# Shaping a nanobody against a Nocardia YbaB/EbfC protein

## The starting design

The starting design is a 124-residue nanobody that lies across a helical surface and neighbouring strands of its target, a YbaB/EbfC DNA-binding family protein from Nocardia. All structures and binding effects here are computed, not measured, and may be mistaken.

Target sequence: MSNPVMDEIEARARRALNRLRDLGDEMAKVRARESSEDGAVTVEVDGSGALRDLRFTSAVSRMSPGEFEQVVVSTAHRAAAEAMARMGALITEFNEESAAQT

Starting nanobody: EVQLVESGGGLVQPGGSLRLSCAASGRTSNVIVMGWYRQAPGKGRELVAGINVISGSTGYADSVKGRFTISRDNAKNTLYLQMNSLRPEDTAVYYCAFYVLLSLSSPSGLLSYWGQGTLVTVSS

The two are predicted to dock like this:
Amino acid sequence: MSNPVMDEIEARARRALNRLRDLGDEMAKVRARESSEDGAVTVEVDGSGALRDLRFTSAVSRMSPGEFEQVVVSTAHRAAAEAMARMGALITEFNEESAAQT
Amino acid sequence: EVQLVESGGGLVQPGGSLRLSCAASGRTSNVIVMGWYRQAPGKGRELVAGINVISGSTGYADSVKGRFTISRDNAKNTLYLQMNSLRPEDTAVYYCAFYVLLSLSSPSGLLSYWGQGTLVTVSS
Repeated sequence: MSNPVMDEIEARARRALNRLRDLGDEMAKVRARESSEDGAVTVEVDGSGALRDLRFTSAVSRMSPGEFEQVVVSTAHRAAAEAMARMGALITEFNEESAAQT
Repeated sequence: EVQLVESGGGLVQPGGSLRLSCAASGRTSNVIVMGWYRQAPGKGRELVAGINVISGSTGYADSVKGRFTISRDNAKNTLYLQMNSLRPEDTAVYYCAFYVLLSLSSPSGLLSYWGQGTLVTVSS
């Protein structure tokens, strides 16, 4: 025969774990994609800031090495900043939900 | 740290072929682009061909499309450029370059490593 007090404790623990897993799943789906002004360079990153995709057009062949480096870094920075903003929004929503449930 | 050494340059007649090699030493898992540049006398360095390590795609300057092929051998840590149908205007010092991404949030987060170059002369 089940123990009602122990069943409720287990249910609360399970619900908390599911909410954390769901947050983790949503964070794992975050992607941000940015392109340079002329579209020559496109960078995609995930929520951890890892590089997920990098694309070039033929316009990069006309860049000096210094120009290429600068365009890649500035495009990647914008993509990373957007990914971090989306991660922050997910965390804020999670915290607001937790406060509403108390 | 990456060290790059090019080889395979030389004198060749128009219409001929050469294969350039770039041997890399050192360890980095953060290389995102490998490429060949060339510099003709009195000119700046121009991109000839590149490999996007993230996507696996290759790209070429318009002046060499259909004639040059970039490839690599990951087991030997070597980058290649097969040059066919060579023309006098292909005469240049050829450099290989590896781009290493250290950080997405720093202006200095992308480093480039270069070899010393190998001379290709296309002349009758």

Numbering runs sequentially along each chain, with no antibody scheme. Target residues are always marked as such; all others belong to the nanobody.

In CDR1, I32 and V33 rest on target L54, F56 and F68. In CDR2, N52 hydrogen-bonds to the backbone of target L54, while I54 covers target L51, D53 and L54. CDR3 sets Y99, L101, L104 and L110 against the target and hydrogen-bonds to it through L104 and S112. Framework residues Y37, L47 and W114 meet target S61 and P65.

## Step 1: I to E at position 54, L to G at 104, L to I at 110

This variant is a far poorer predicted binder than the start and has no reliable pose. A charge replaces I54 beside target L51 and D53, glycine removes the side chain lying on target V45, G49 and A76, and position 110 changes shape. Any of these could be responsible.

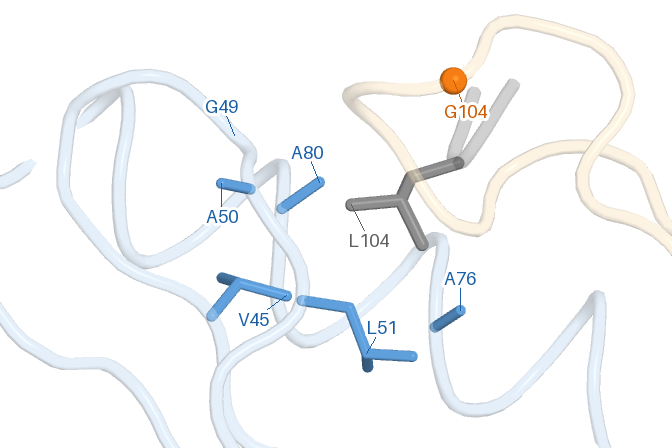
L to G at position 104 near target V45, G49 and A76, overlaid on the earlier pose, with the old side chain gray, the new orange and target residues blue. In every panel, a dashed line is a polar contact in that particular model; the text goes by what most predictions agree on, which may be fewer bonds.

## Step 2: L to G at position 104, L to F at 110

The pair is predicted to be strongly deleterious, again leaving the pose uncertain. L110 lies on target E69, V72 and V73, where a ring may fit badly, but the glycine shared with step 1 could also explain the loss.

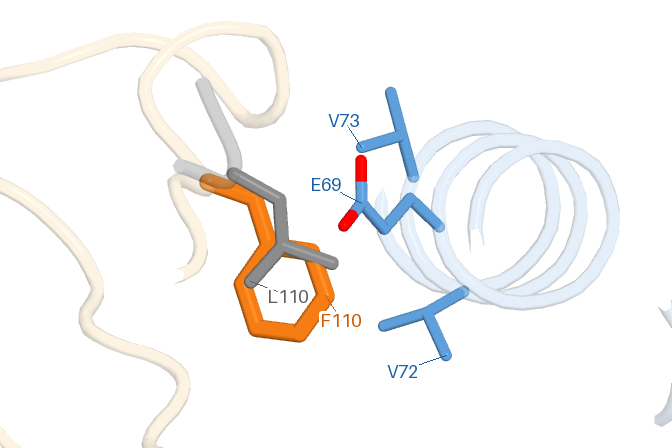
L to F at position 110, with target E69, V72 and V73.

## Step 3: S to T at position 57, S to G at 106

This design is superior by the score and becomes the best design so far. The contacts do not explain why: neither new residue touches the target steadily, S106 only grazed target V73, and L104 loses its backbone hydrogen bond to target H77. Glycine may let CDR3 bend more comfortably, though the mutations are not tested separately.

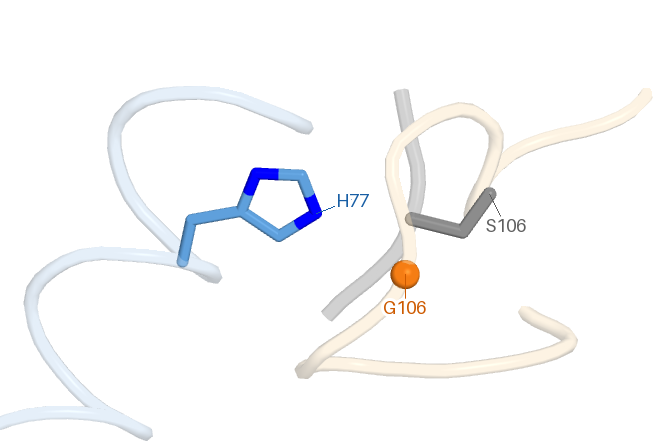
S to G at position 106, with target H77.

## Step 4: L to W at position 104, P to K at 107, S to A at 112

A weaker binder than the step 3 design is expected. W104 gives up leucine's contacts with target V45 and G49, and K107, like the proline, makes no lasting contact. A112 lacks the hydroxyl that bonded to target E69, so there are at least two plausible costs.

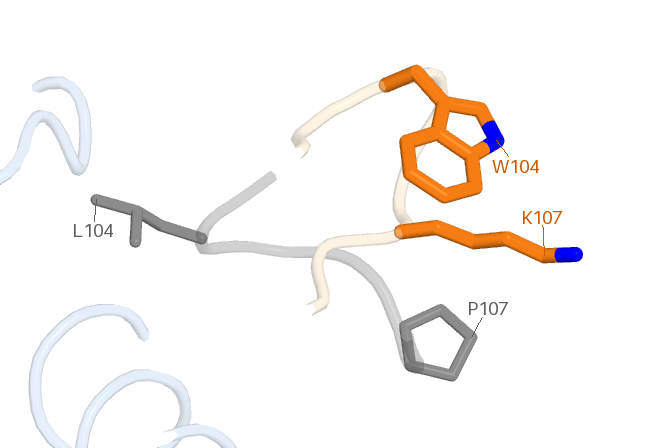
L to W at position 104 and P to K at 107, with the old binder overlaid on the new pose.

## Step 5: S to T at position 112

The mutation is predicted to be neutral and is not kept. Threonine retains a hydroxyl and the hydrogen bond to target E69, and its extra methyl group apparently adds little.

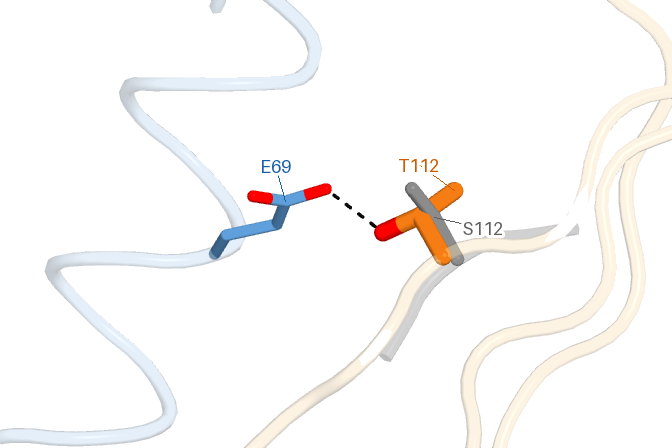
S to T at position 112, with target E69.

## Step 6: Y to P at position 99

Proline is far inferior by the score, and the complex cannot be placed with confidence. Y99 lies against target F68 and E69. Proline removes that aromatic surface and constrains the backbone at the base of CDR3, and both effects may matter.

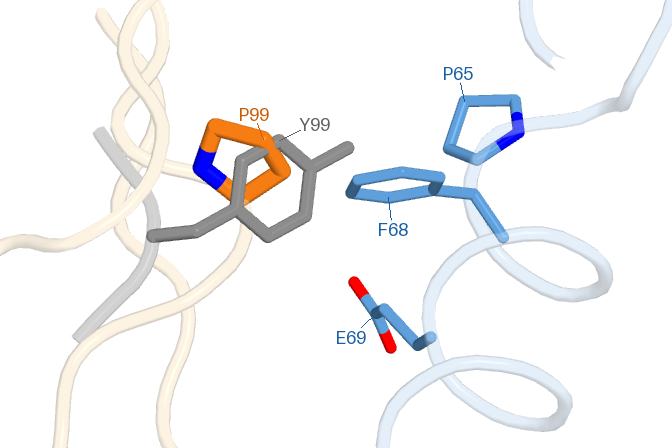
Y to P at position 99, overlaid on the earlier pose, with target P65, F68 and E69.

## Step 7: S to G at position 55, L to V at 101, L to K at 104

These mutations give a much poorer predicted binder. G55 loses a faint touch on target L54, the shorter V101 no longer reaches target L51, and K104 leaves target V45 and G49, merely brushing target A50. I32, N52 and I54 also lose contacts. New ones, including a hydrogen bond from D62 to target S58, suggest a shifted pose that does not compensate.

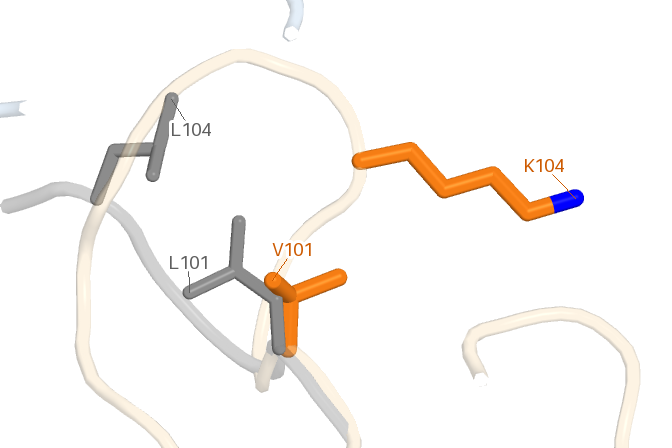
L to K at position 104 and L to V at 101, with the old binder overlaid on the new pose.

## Step 8: Y to E at position 99

Glutamate is predicted to be severely deleterious, with no dependable pose. It would put a negative charge beside target E69 and take the ring away from target F68. Together with step 6, this suggests the site needs a large, mostly nonpolar side chain.

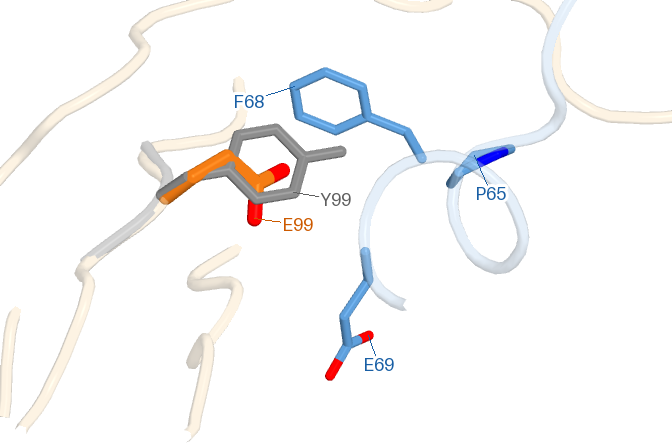
Y to E at position 99, with target P65, F68 and E69.

## Step 9: N to I at position 52, P to V at 107

The variant is inferior by the score. I52 still rests on target L54 and F56 but cannot make asparagine's hydrogen bond to the target backbone, and I54 slips off target L54. Position 107 stays out of steady contact, so the lost bond is the likelier cause, though valine could alter the loop.

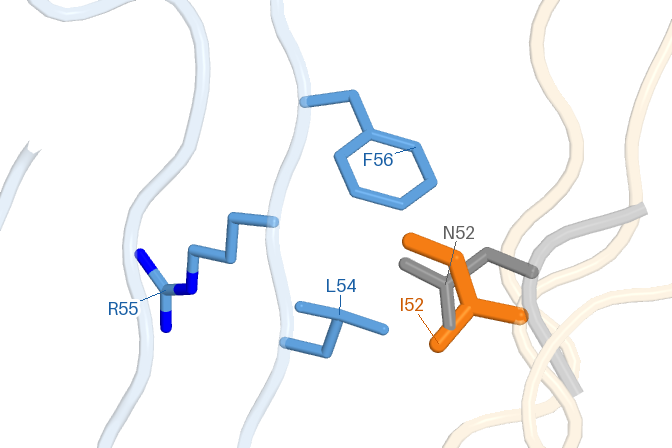
N to I at position 52, with target L54, R55 and F56.

## Step 10: L to F at position 104, L to N at 110

Binding is expected to be much weaker, and no trustworthy pose emerges. Phenylalanine may be too bulky beside target V45 and G49, while asparagine brings a polar amide to the nonpolar target V72. Their contributions cannot be separated.

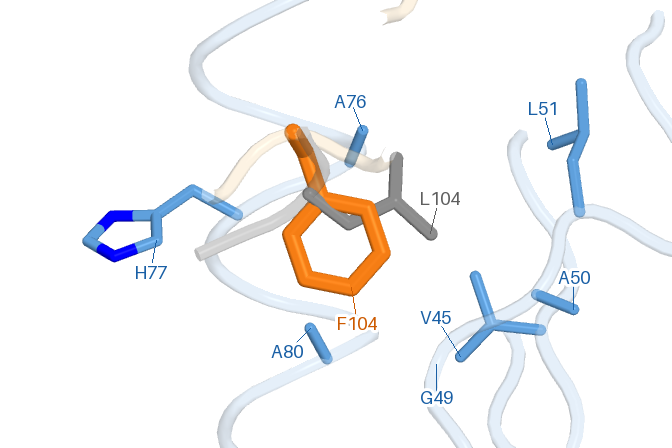
L to F at position 104, with target V45, G49, A76 and their neighbours.

## Step 11: P to F at position 107, G to T at 109, S to D at 112

The combination is a far poorer predicted binder. D112 replaces the hydrogen bond to target E69 with a like charge close by, making repulsion the most evident suspect. F107 and T109 only skim target H77 and V73, respectively, and a new contact between L101 and target A76 is not enough.

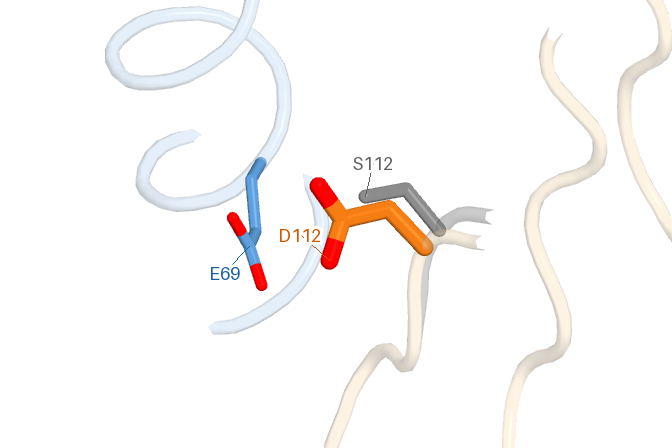
S to D at position 112, with target E69.

## Step 12: N to L at position 52, L to R at 104, S to A at 105

By the score this design is far inferior, and its pose is unresolved. L52 cannot supply the side-chain hydrogen bond to target L54, and R104 brings a long, charged side chain toward target V45 and G49. S105 hardly touched target H77, so its replacement may matter less.

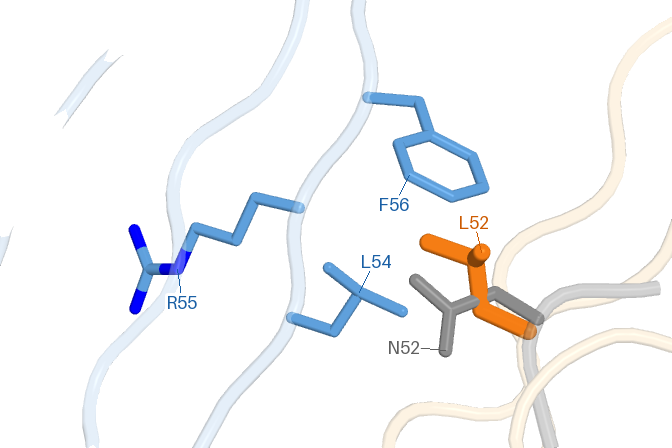
N to L at position 52, with target L54, R55 and F56.

## Step 13: M to E at position 34, L to P at 104, G to S at 106

The predicted effect is strongly deleterious. P104 leaves target V45 and G49 for a glancing touch on target A50, and N52 and I54 lose contacts as the pose shifts much as in step 7. Neither position 34 nor 106 contacts the target steadily. Position 34 usually points into a nanobody's core, however, where a charge could disturb the fold.

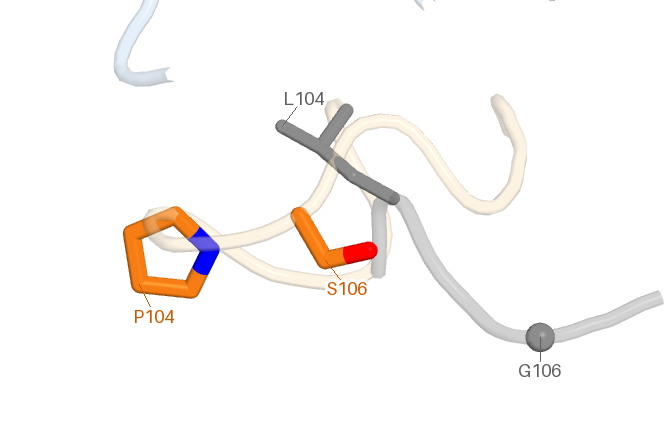
L to P at position 104 and G to S at 106, with the old binder overlaid on the new pose.

## Step 14: Y to F at position 99, L to Y at 101, S to L at 103

This variant is expected to be a stronger binder and replaces step 3 as the best design so far. F99 keeps the contacts with target F68 and E69, so the tyrosine hydroxyl seems dispensable. Y101 stays on target L51 and adds a hydrogen bond to the backbone of target G49, while L103 begins to brush target G49 and A50. Better coverage of this target loop plausibly helps, but the credit belongs to the trio.

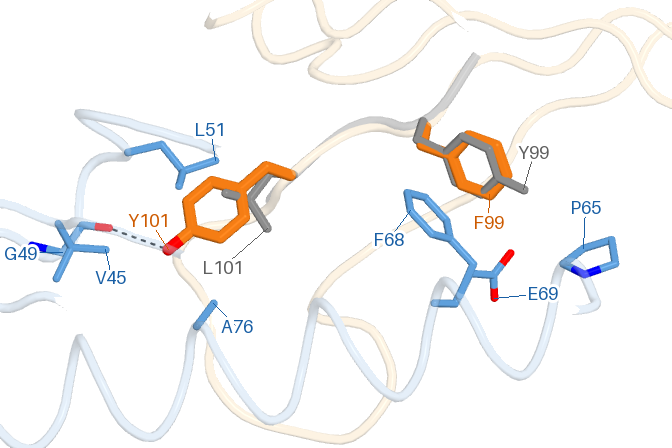
Y to F at position 99 and L to Y at 101, with target G49, L51, F68 and E69.

## Step 15: S to P at position 108

The mutation is predicted to be beneficial and is carried forward. Serine had no steady contact, whereas proline nestles against target A76, H77 and A80, and its backbone hydrogen-bonds to target H77. P107 now meets target H77 too, and L103 settles onto target G49. The nonpolar ring probably suits these small alanines while holding the loop in a useful shape.

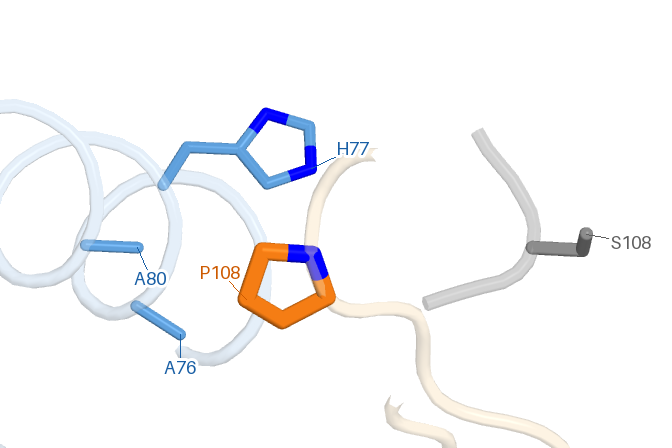
S to P at position 108, with target A76, H77 and A80 and the old binder overlaid on the new pose.

## Step 16: S to G at position 55, Y to L at 101, L to D at 103

Against the step 15 design, this is a poorer predicted binder. L101 touches target L51 and A76 but loses the hydrogen bond to target G49. D103 abandons target G49 and A50, and G55 no longer grazes target L54. Other contacts are traded in both directions, but the result fits the idea that covering the target loop matters.

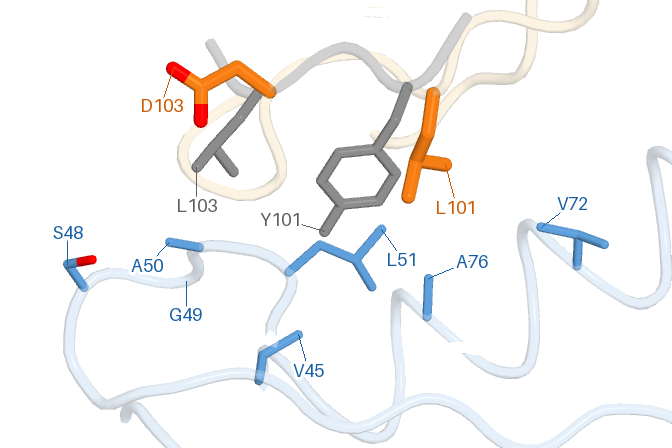
Y to L at position 101 and L to D at 103, with target G49, A50, L51 and A76.

## Step 17: N to L at position 52

On its own, leucine is predicted to be deleterious. It keeps the contacts with target L54 and F56 but loses the hydrogen bond, and I54 comes away from target D53 and L54. As with isoleucine in step 9, nonpolar contact seems unable to replace a bond that may position CDR2.

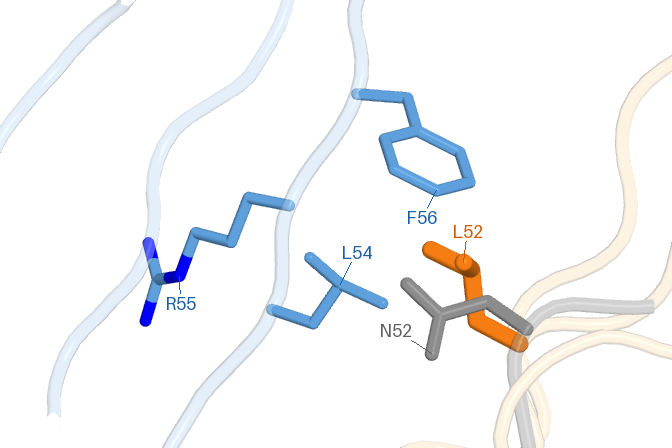
N to L at position 52, with target L54, R55 and F56.

## The final design

The best design overall comes from step 15. It is a far better predicted binder than the start, with a confidently modelled interface. It carries S to T at position 57, Y to F at 99, L to Y at 101, S to L at 103, S to G at 106 and S to P at 108.

Final nanobody: EVQLVESGGGLVQPGGSLRLSCAASGRTSNVIVMGWYRQAPGKGRELVAGINVISGTTGYADSVKGRFTISRDNAKNTLYLQMNSLRPEDTAVYYCAFFVYLLLSGPPGLLSYWGQGTLVTVSS

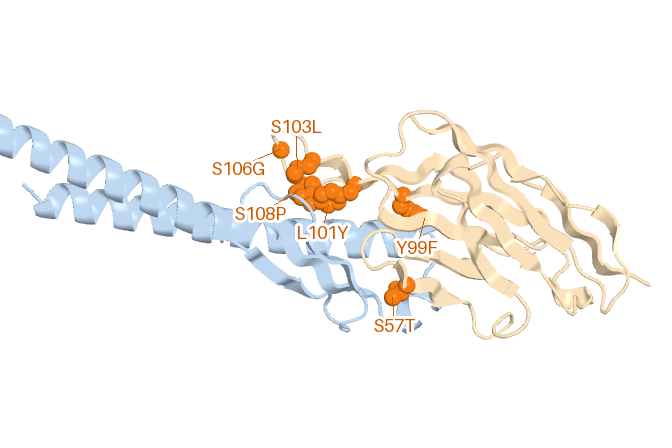
The final complex, with the target pale blue, the nanobody pale orange and side chains that differ from the start as orange spheres.

## What this target wants

The predictions favor a largely nonpolar interface with a few well-placed hydrogen bonds. Along the target strand, they favor asparagine at 52 bonding to the backbone of target L54, flanked by I32, V33 and I54. At the loop around target G49, they favor tyrosine at 101 together with leucine at 103.

On the target's helical surface, the preferred side chains are an aromatic ring at 99 against target F68, proline at 108 against target A76, H77 and A80, and serine or threonine at 112 for target E69. L110 covers target V72, and the framework rests on target S61 and P65.

The predictions disfavor acidic residues near target E69, proline at 99 and nonpolar replacements at 52. Leucine is also the cautious choice at 104 and 110: every variant replacing either scores worse, although none isolates the change and L104 makes no steady contact in the final design.